# A nanobody against archaeal elongation factor 1-beta

Target sequence, from archaeal elongation factor 1-beta: MGEVIVTIKILPEDSAININQLKERVNSKLDKICKVAKMEVQEIAFGLKAVKAQVIIPDAEGEIDKVESSITGIEGVGQVDTEDMSLL

Starting nanobody sequence: QVQLQESGGGLVQPGGSLRLSCAASGSTFSDISMGWYRQDPGKGRELVALITYKGDPVYAGSVKGRFTISRDNAKNTVYLEMSSLKPEDTAVYYCNANDVYSESEESDFWGQGTQVTVSS

Here is the predicted structure of the unmutated complex.
Amino acid sequence: MGEVIVTIKILPEDSAININQLKERVNSKLDKICKVAKMEVQEIAFGLKAVKAQVIIPDAEGEIDKVESSITGIEGVGQVDTEDMSLL
Amino acid sequence: QVQLQESGGGLVQPGGSLRLSCAASGSTFSDISMGWYRQDPGKGRELVALITYKGDPVYAGSVKGRFTISRDNAKNTVYLEMSSLKPEDTAVYYCNANDVYSESEESDFWGQGTQVTVSS
């Protein structure tokens, strides 16, 4: 079974949300369900910041959807976008 | 602030071997992921190999069986043993360290890059 490395951008629901607290909540969730390679904060526009997570998951149908759904359920998450996916 | 010092790049013939080293120093933190990415002209940096903060090695498919990553936690140093090198492995190799539990926005650190060239 192969694996993929995936970069996921997570936008806060509200610009008032503390981005580092959001990162911590995302990391806590992801750490329980996949291998986490990297966590970052990135400024994307006009003081708007996003959490960037790089994770490793099985290359299997439905695996990325499970991860995205898990992130979407986290308090303070607004939008979840998969930016890149590469076969390992 | 984490500082990364790389060594071991150079010119080798196809089929040759190189060993890259990367030592992390500076701020103290307990859980970092460390590894290497490489960059082809006109592309972003792509993963070569890393060891997660939990100690799991991860390899790009193109290097599995040829490259081995290892880590000396006492020295905060990661090593990449590269064997059976191919011209396609030619790239600038960048050491990376990421403090996945950092409360700071600055949690991702990169070395200066070291050139690996595989050519006759």
């Amino acid at each position: 079974m192969g694996e993929v490395i995936v970069t996921i951008k997570i936008l806060p629901e509200d610009s008032a949300i503390n981005i580092n607290q959001l990162k911590e909540r995302v990391n806590s969730k992801l750490d329980k369900i996949c291998k986490v390679a990297k966590m970052e904060v990135q400024e994307i526009a006009f003081g708007l910041k996003a959490v960037k997570a790089q994770v490793i998951i099985p290359d299997a149908e439905g695996e990325i959807d499970k991860v995205e759904s898990s992130i979407t359920g986290i308090e303070g998450v607004g939008q979840v976008d998969t930016e890149d996916m590469s076969l390992l | 602030q984490v500082q990364l010092q790389e060594s071991g790049g150079g010119l080798v013939q196809p089929g040759g071997s190189l060993r890259l080293s990367c030592a992390a120093s500076g701020s103290t933190f307990s859980d970092i992921s460390m590894g290497w990415y490489r960059q082809d002209p006109g592309k972003g940096r792509e993963l070569v190999a890393l060891i997660t903060y939990k100690g799991d090695p991860v390899y790009a498919g193109s290097v599995k069986g040829r490259f081995t990553i290892s880590r000396d936690n006492a020295k905060n140093t990661v090593y990449l043993e590269m064997s059976s090198l191919k011209p396609e492995d030619t790239a600038v190799y960048y050491c990376n360290a990421n403090d996945v539990y950092s409360e700071s926005e600055e949690s991702d650190f990169w070395g200066q890059g070291t050139q690996v060239t595989v050519s006759s």

The site combines a helical surface of the target, bearing N20, K23, E24, N27 and D31, with a strand running from K35 to V41 and neighboring strand residues such as K49 and Q54. Numbering is sequential along each chain, not by an antibody scheme. All structures and effects described here come from computation, not experiment.

Each variant is built on the working design, the best so far, and compared with it. Residues belong to the binder unless labelled as the target's.

## Contacts along the target's helix and strand

The first variant combines K54R and D99H. In CDR2, K54 forms a salt bridge with target D31 and hydrogen-bonds to its backbone; D99, in CDR3, has no stable contact. Compared with the working design, this binder shows essentially no change in predicted affinity, and it is not kept. R54 preserves the salt bridge without the backbone bond, and H99 only grazes target M39. Either positive side chain seems to suit the aspartate.

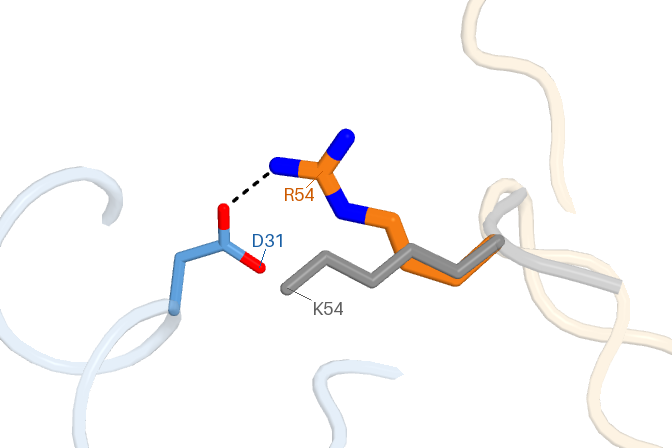
K54R beside target D31, with the old side chain in gray, the new one in orange and target residues in blue. Throughout, dashed lines are the polar contacts of just the one model drawn; the text counts only contacts that most of the models share.

N98F and D108M alter CDR3. N98 rests against target K38 and hydrogen-bonds to the backbone of target M39, while D108 forms a salt bridge with target K38 and lies against the like-charged target E40. Following these substitutions, the binder is expected to bind far less tightly. No reliable pose emerges, but neither new side chain could reproduce the polar bonds, which may explain the loss.

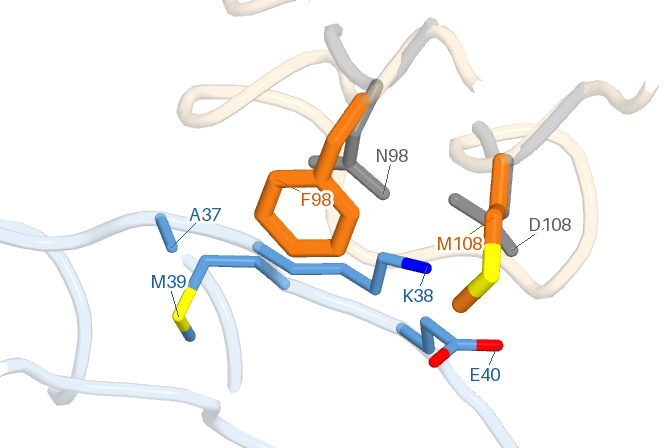
N98F and D108M overlaid on the earlier pose, with target A37, K38, M39 and E40.

Next come Y53V and Y59A in CDR2, with S107R in CDR3. Y53 hydrogen-bonds to target D31, Y59 brushes target L88, and S107 hydrogen-bonds to the backbone of target M39. This variant is predicted to bind much less tightly, and its placement is uncertain. Removing two bonding hydroxyls is a plausible cause, though the three effects cannot be separated.

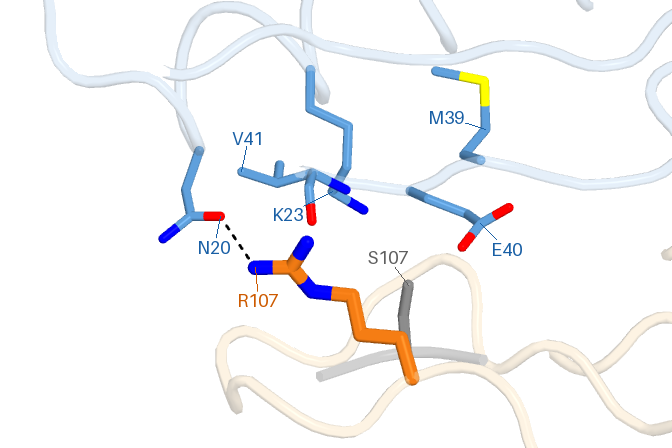
S107R with target N20, K23, M39, E40 and V41.

S102D and S104A replace two CDR3 serines whose backbones hydrogen-bond to target K23. In the model, the pair hurts binding. D102 keeps its bond but gains no salt bridge to the lysine, and A104 loses contact. Since the original bonds use the backbone, these side chains may act through loop shape.

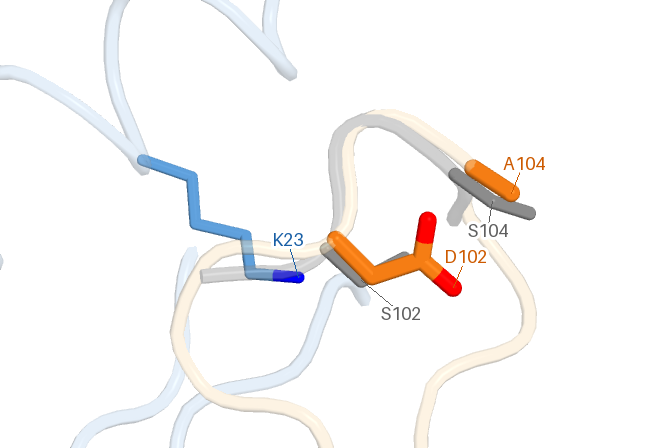
S102D and S104A beside target K23.

N98F now appears with S107F, replacing both residues that hydrogen-bond to the backbone of target M39. The predicted outcome is a large loss of affinity, without a dependable pose. A strand's exposed backbone needs polar partners, and phenyl rings probably cannot stand in for them.

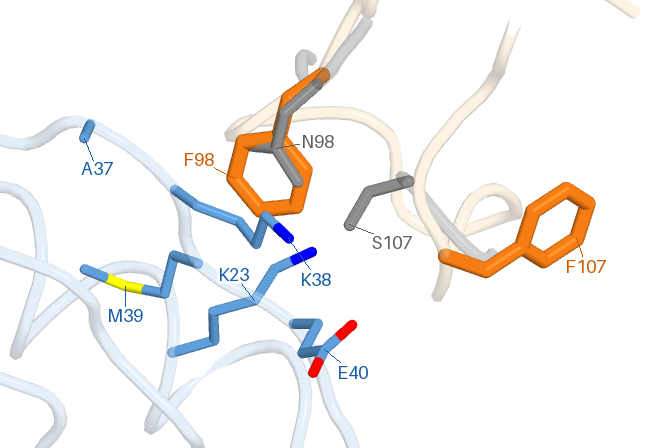
N98F and S107F with target K23 and A37 through E40.

S33L changes a CDR1 serine that hydrogen-bonds to the backbone of target A37, and E103Y a CDR3 residue whose backbone bonds to target N20. Once both are introduced, the nanobody becomes a far weaker binder in the prediction. The model cannot place it confidently. Leucine lacks the serine's hydroxyl and may crowd the strand, but the tyrosine could also be responsible.

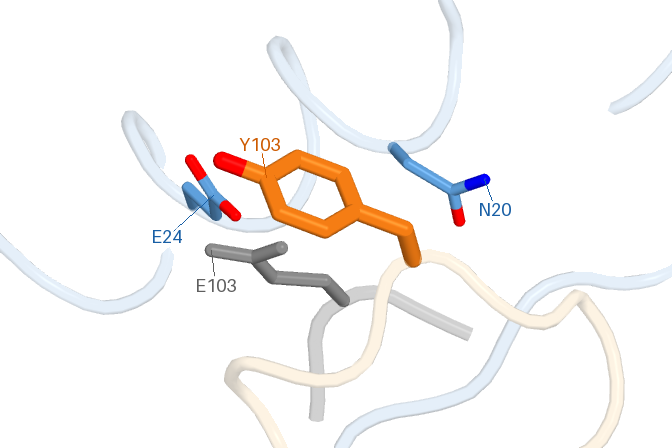
E103Y with target N20 and E24.

Another CDR3 variant carries N96D, N98F and S104N. N96 lightly touches target K38, N98 bonds to the backbone of target M39, and S104 bonds to target K23. Relative to the working design, it shows a large loss of computed affinity. D96 gains a salt bridge to target K38, and F98 lies against target K38 and M39, but the hydrogen bonds from positions 33, 98 and 104 disappear. Added packing and charge pairing apparently cannot make up for them.

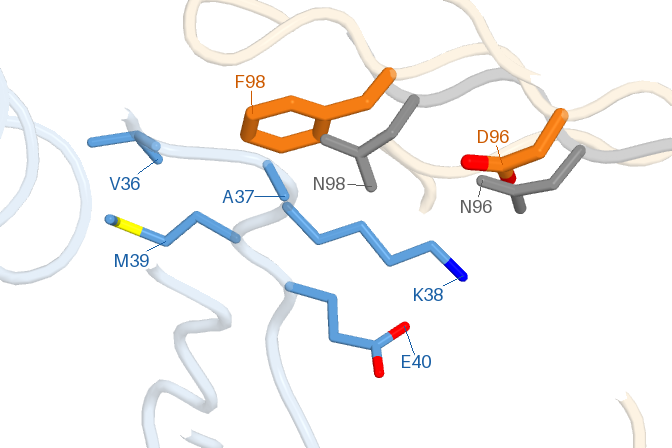
N98F and N96D with target V36 through E40.

N96D is then joined by T52I and Y59S in CDR2. The original residues only skim target K38, V36 and L88, respectively. With these substitutions, the binder is expected to bind about as tightly as the working design, which stays unchanged. D96 again pairs with target K38, and I52 settles against target K35 and A37. However, Y53 and K54 lose hydrogen bonds to target D31, and V58 leaves target I56, so gains and losses may cancel.

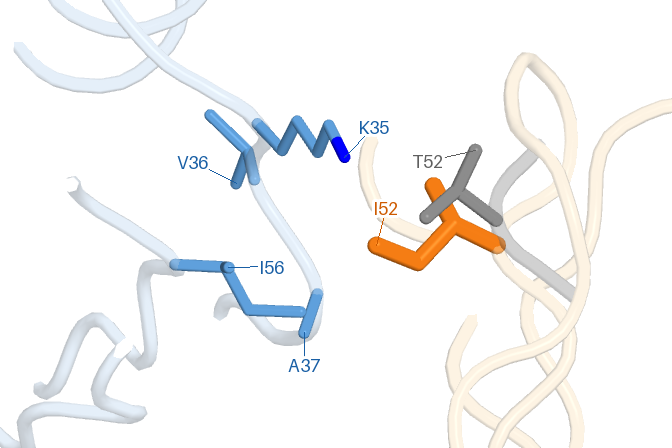
T52I with target K35, V36, A37 and I56.

## The tip of CDR3

Y101R and E105D change two polar contacts. Y101 hydrogen-bonds to target D31, while E105 lies against target V41 and K49 and forms a salt bridge with the latter. This variant is predicted to bind more tightly and becomes the working design. R101 pairs with target E24 on the helix. The shorter D105 keeps the salt bridge and the contact with target V41, and adds a hydrogen bond to target N20. Either new interaction could explain the gain, which comes despite K54 losing its backbone bond.

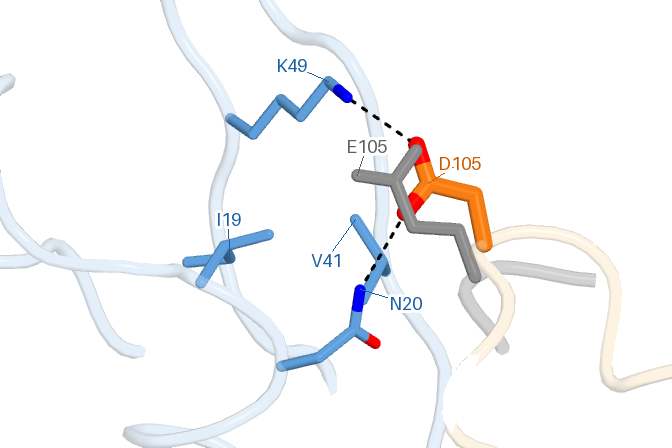
E105D with target I19, N20, V41 and K49.

R101M and S102R together move the arginine one position along. R101 is paired with target E24, and the backbone of S102 bonds to target K23. By computation, this hurts binding. M101 merely grazes target N27, R102 keeps the backbone bond without taking over the salt bridge, and E103 loses its bond to target N20. The positive charge seems useful only where it meets an acidic partner.

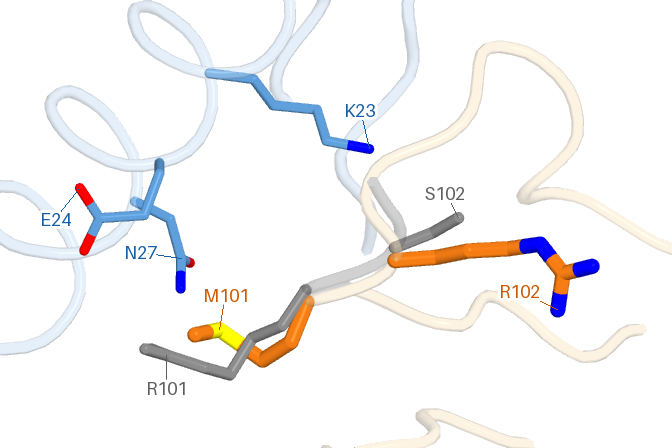
S102R and R101M with target K23, E24 and N27.

## CDR2 and CDR3 around target D31 and K35

K54R returns, now with P57I. K54 lies against target D31 in a salt bridge, and P57 just reaches target K35. The predicted result is a gain of affinity, and both substitutions are carried forward. R54 and I57 make much the same contacts as their predecessors, but framework residue L47 now packs against target I5 and L88. Replacing proline may let the binder seat differently, although the local contacts do not establish this.

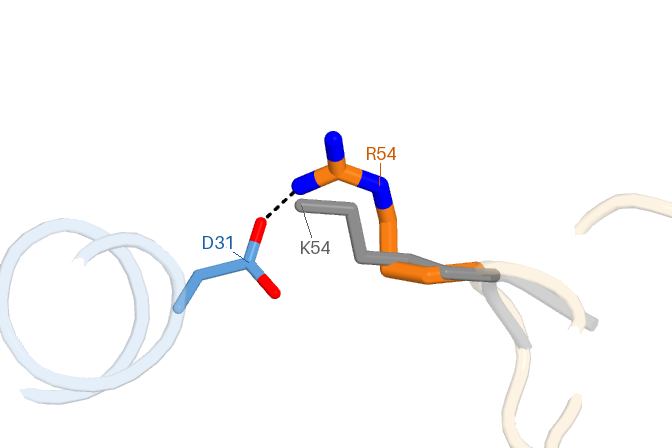
K54R beside target D31.

D56I is paired with I57P, which restores the proline. D56 rests against target K35, which I57 touches lightly. With both introduced, the nanobody is modelled as neither a tighter nor a weaker binder, and the working design stands. I56 still lies against the lysine, while P57 has no lasting contact. Position 56 evidently needs no negative charge, perhaps because it meets the lysine's hydrocarbon stem.

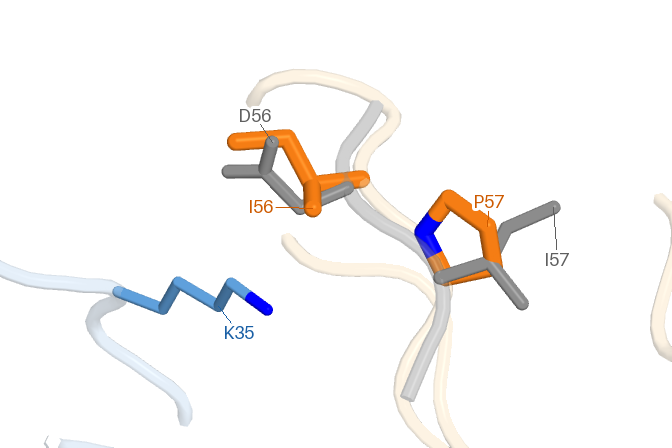
D56I and I57P beside target K35.

Y53M, S102F and E103F make three positions hydrophobic. Y53 now hydrogen-bonds to target N27 and D31, while the backbones of S102 and E103 bond to target K23 and N20. Against the working design, this binder shows a steep drop in predicted affinity. All three replacements make only glancing contact, and D105 also loses its bond to target N20. The polar helix face probably offers these side chains little in exchange for the lost bonds.

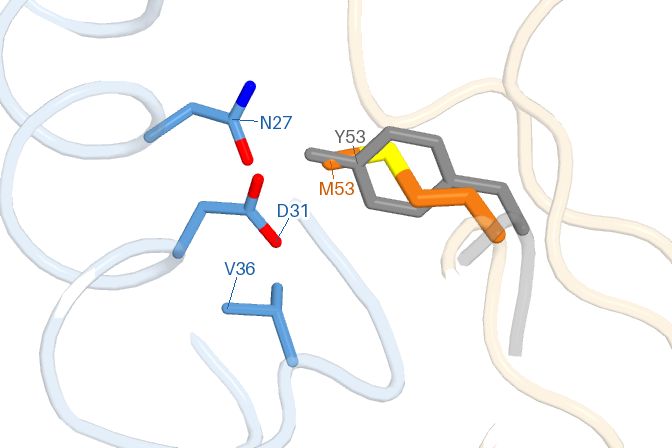
Y53M with target N27, D31 and V36.

D56I comes back with D99H and S104V. D56 lies against target K35; D99 grazes target K23, and S104 now only brushes target N20 and K23. Following these substitutions, the binder is expected to bind more tightly, and all three enter the working design. Their contacts hardly change, while Y37 and L47 lose packing against target K38 and L88, respectively. The contacts therefore do not explain the gain, and no single substitution can be credited.

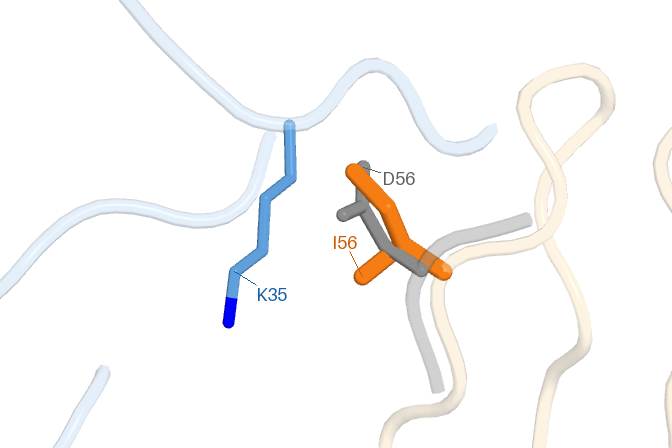
D56I beside target K35.

Y53F and R54E act on neighboring CDR2 residues. Y53 hydrogen-bonds to target N27 and D31, and R54 forms a salt bridge with target D31. This variant is predicted to bind far less tightly and yields no trustworthy pose. Phenylalanine removes the bonding hydroxyl, and glutamate would put a negative charge beside the aspartate; either could be damaging.

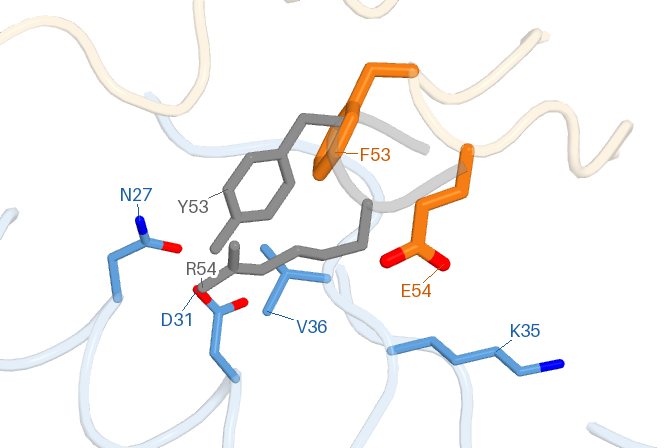
Y53F and R54E with target N27, D31, K35 and V36.

## CDR3 between target N20 and K49

E103K, V104S and D105E change three consecutive residues. The backbone of E103 bonds to target N20, V104 skims target N20 and K23, and D105 bonds to target N20 while contacting target V41 and K49. The combination hurts modelled binding. K103 keeps the backbone bond, and S104 only grazes target K23. E105 retains the salt bridge but lacks the bond to target N20, a possible source of the loss.

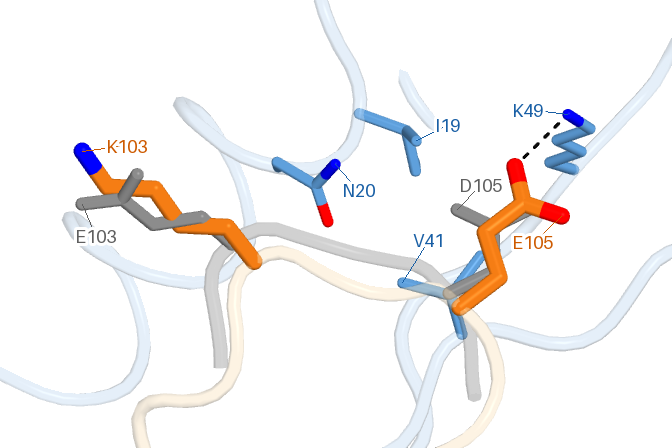
D105E and E103K with target I19, N20, V41 and K49.

D105E is also combined with D31S in the binder's own CDR1. Binder D31 has no persistent contact, whereas D105 links target N20 and K49. The computed outcome is a loss of affinity. S31 remains out of contact, and E105 again misses target N20. Framework packing increases, but N96 loses a hydrogen bond to target K38. This points more directly to the length of the acid at 105, although an indirect effect of D31S remains possible.

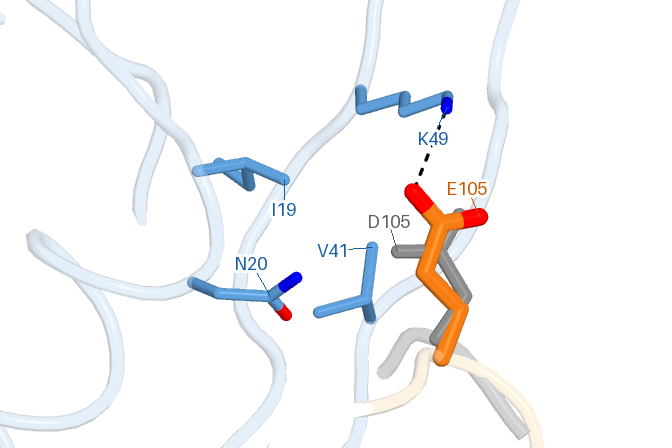
D105E with target I19, N20, V41 and K49.

E103D accompanies V104S and D105E. All three original residues touch target N20: E103 through its backbone, V104 lightly, and D105 by a hydrogen bond. Once these are introduced, the nanobody becomes a weaker predicted binder. D103 preserves the backbone bond and S104 stays peripheral, while E105 pairs with target K49 but again makes no bond to target N20. The repetition suggests that aspartate better fits the space between those partners.

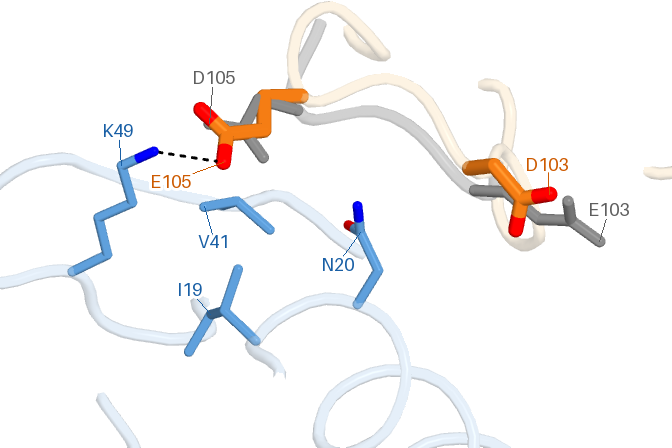
D105E and E103D with target I19, N20, V41 and K49.

## The whole interface

The best design carries K54R, D56I, P57I, D99H, Y101R, S104V and E105D. It is predicted to bind far more tightly than the starting nanobody, with a confidently modelled interface.

Final sequence: QVQLQESGGGLVQPGGSLRLSCAASGSTFSDISMGWYRQDPGKGRELVALITYRGIIVYAGSVKGRFTISRDNAKNTVYLEMSSLKPEDTAVYYCNANHVRSEVDESDFWGQGTQVTVSS

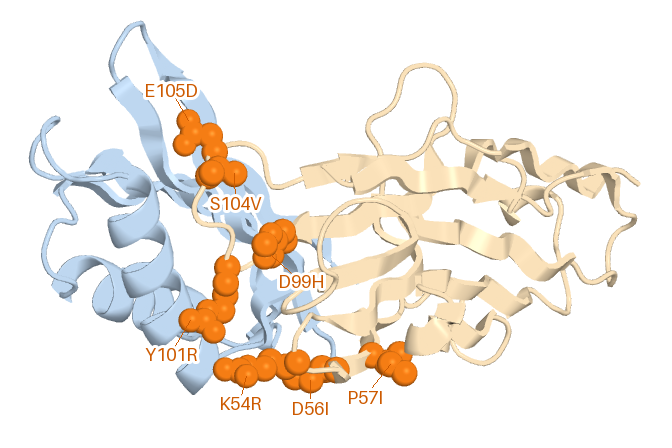
The final complex, with the target in pale blue, the binder in pale orange and side chains that differ from the start as orange spheres.

Along the target's strand, the predictions favor small polar side chains that bond to its backbone: S33 at target A37, and N98 and S107 at target M39. N96 and D108 engage target K38. Hydrophobic residues pack around these bonds, with L47 on target I5, L50 on target A37, I56 on target K35, V58 on target I56 and V100 on target M39.

Along the helix, they favor tyrosine at 53 for target N27 and D31, a positive side chain at 54 for target D31, and arginine at 101 for target E24. The backbones of S102 and E103 hold target K23 and N20, and a short acid at 105 reaches both target N20 and K49.

Because the substitutions come in groups, individual preferences remain inferences. The predictions argue against bulky side chains at 33, 98, 102 or 107, aromatics at 103, removing the hydroxyl at 53, a negative charge at 54, and lengthening D105 to glutamate.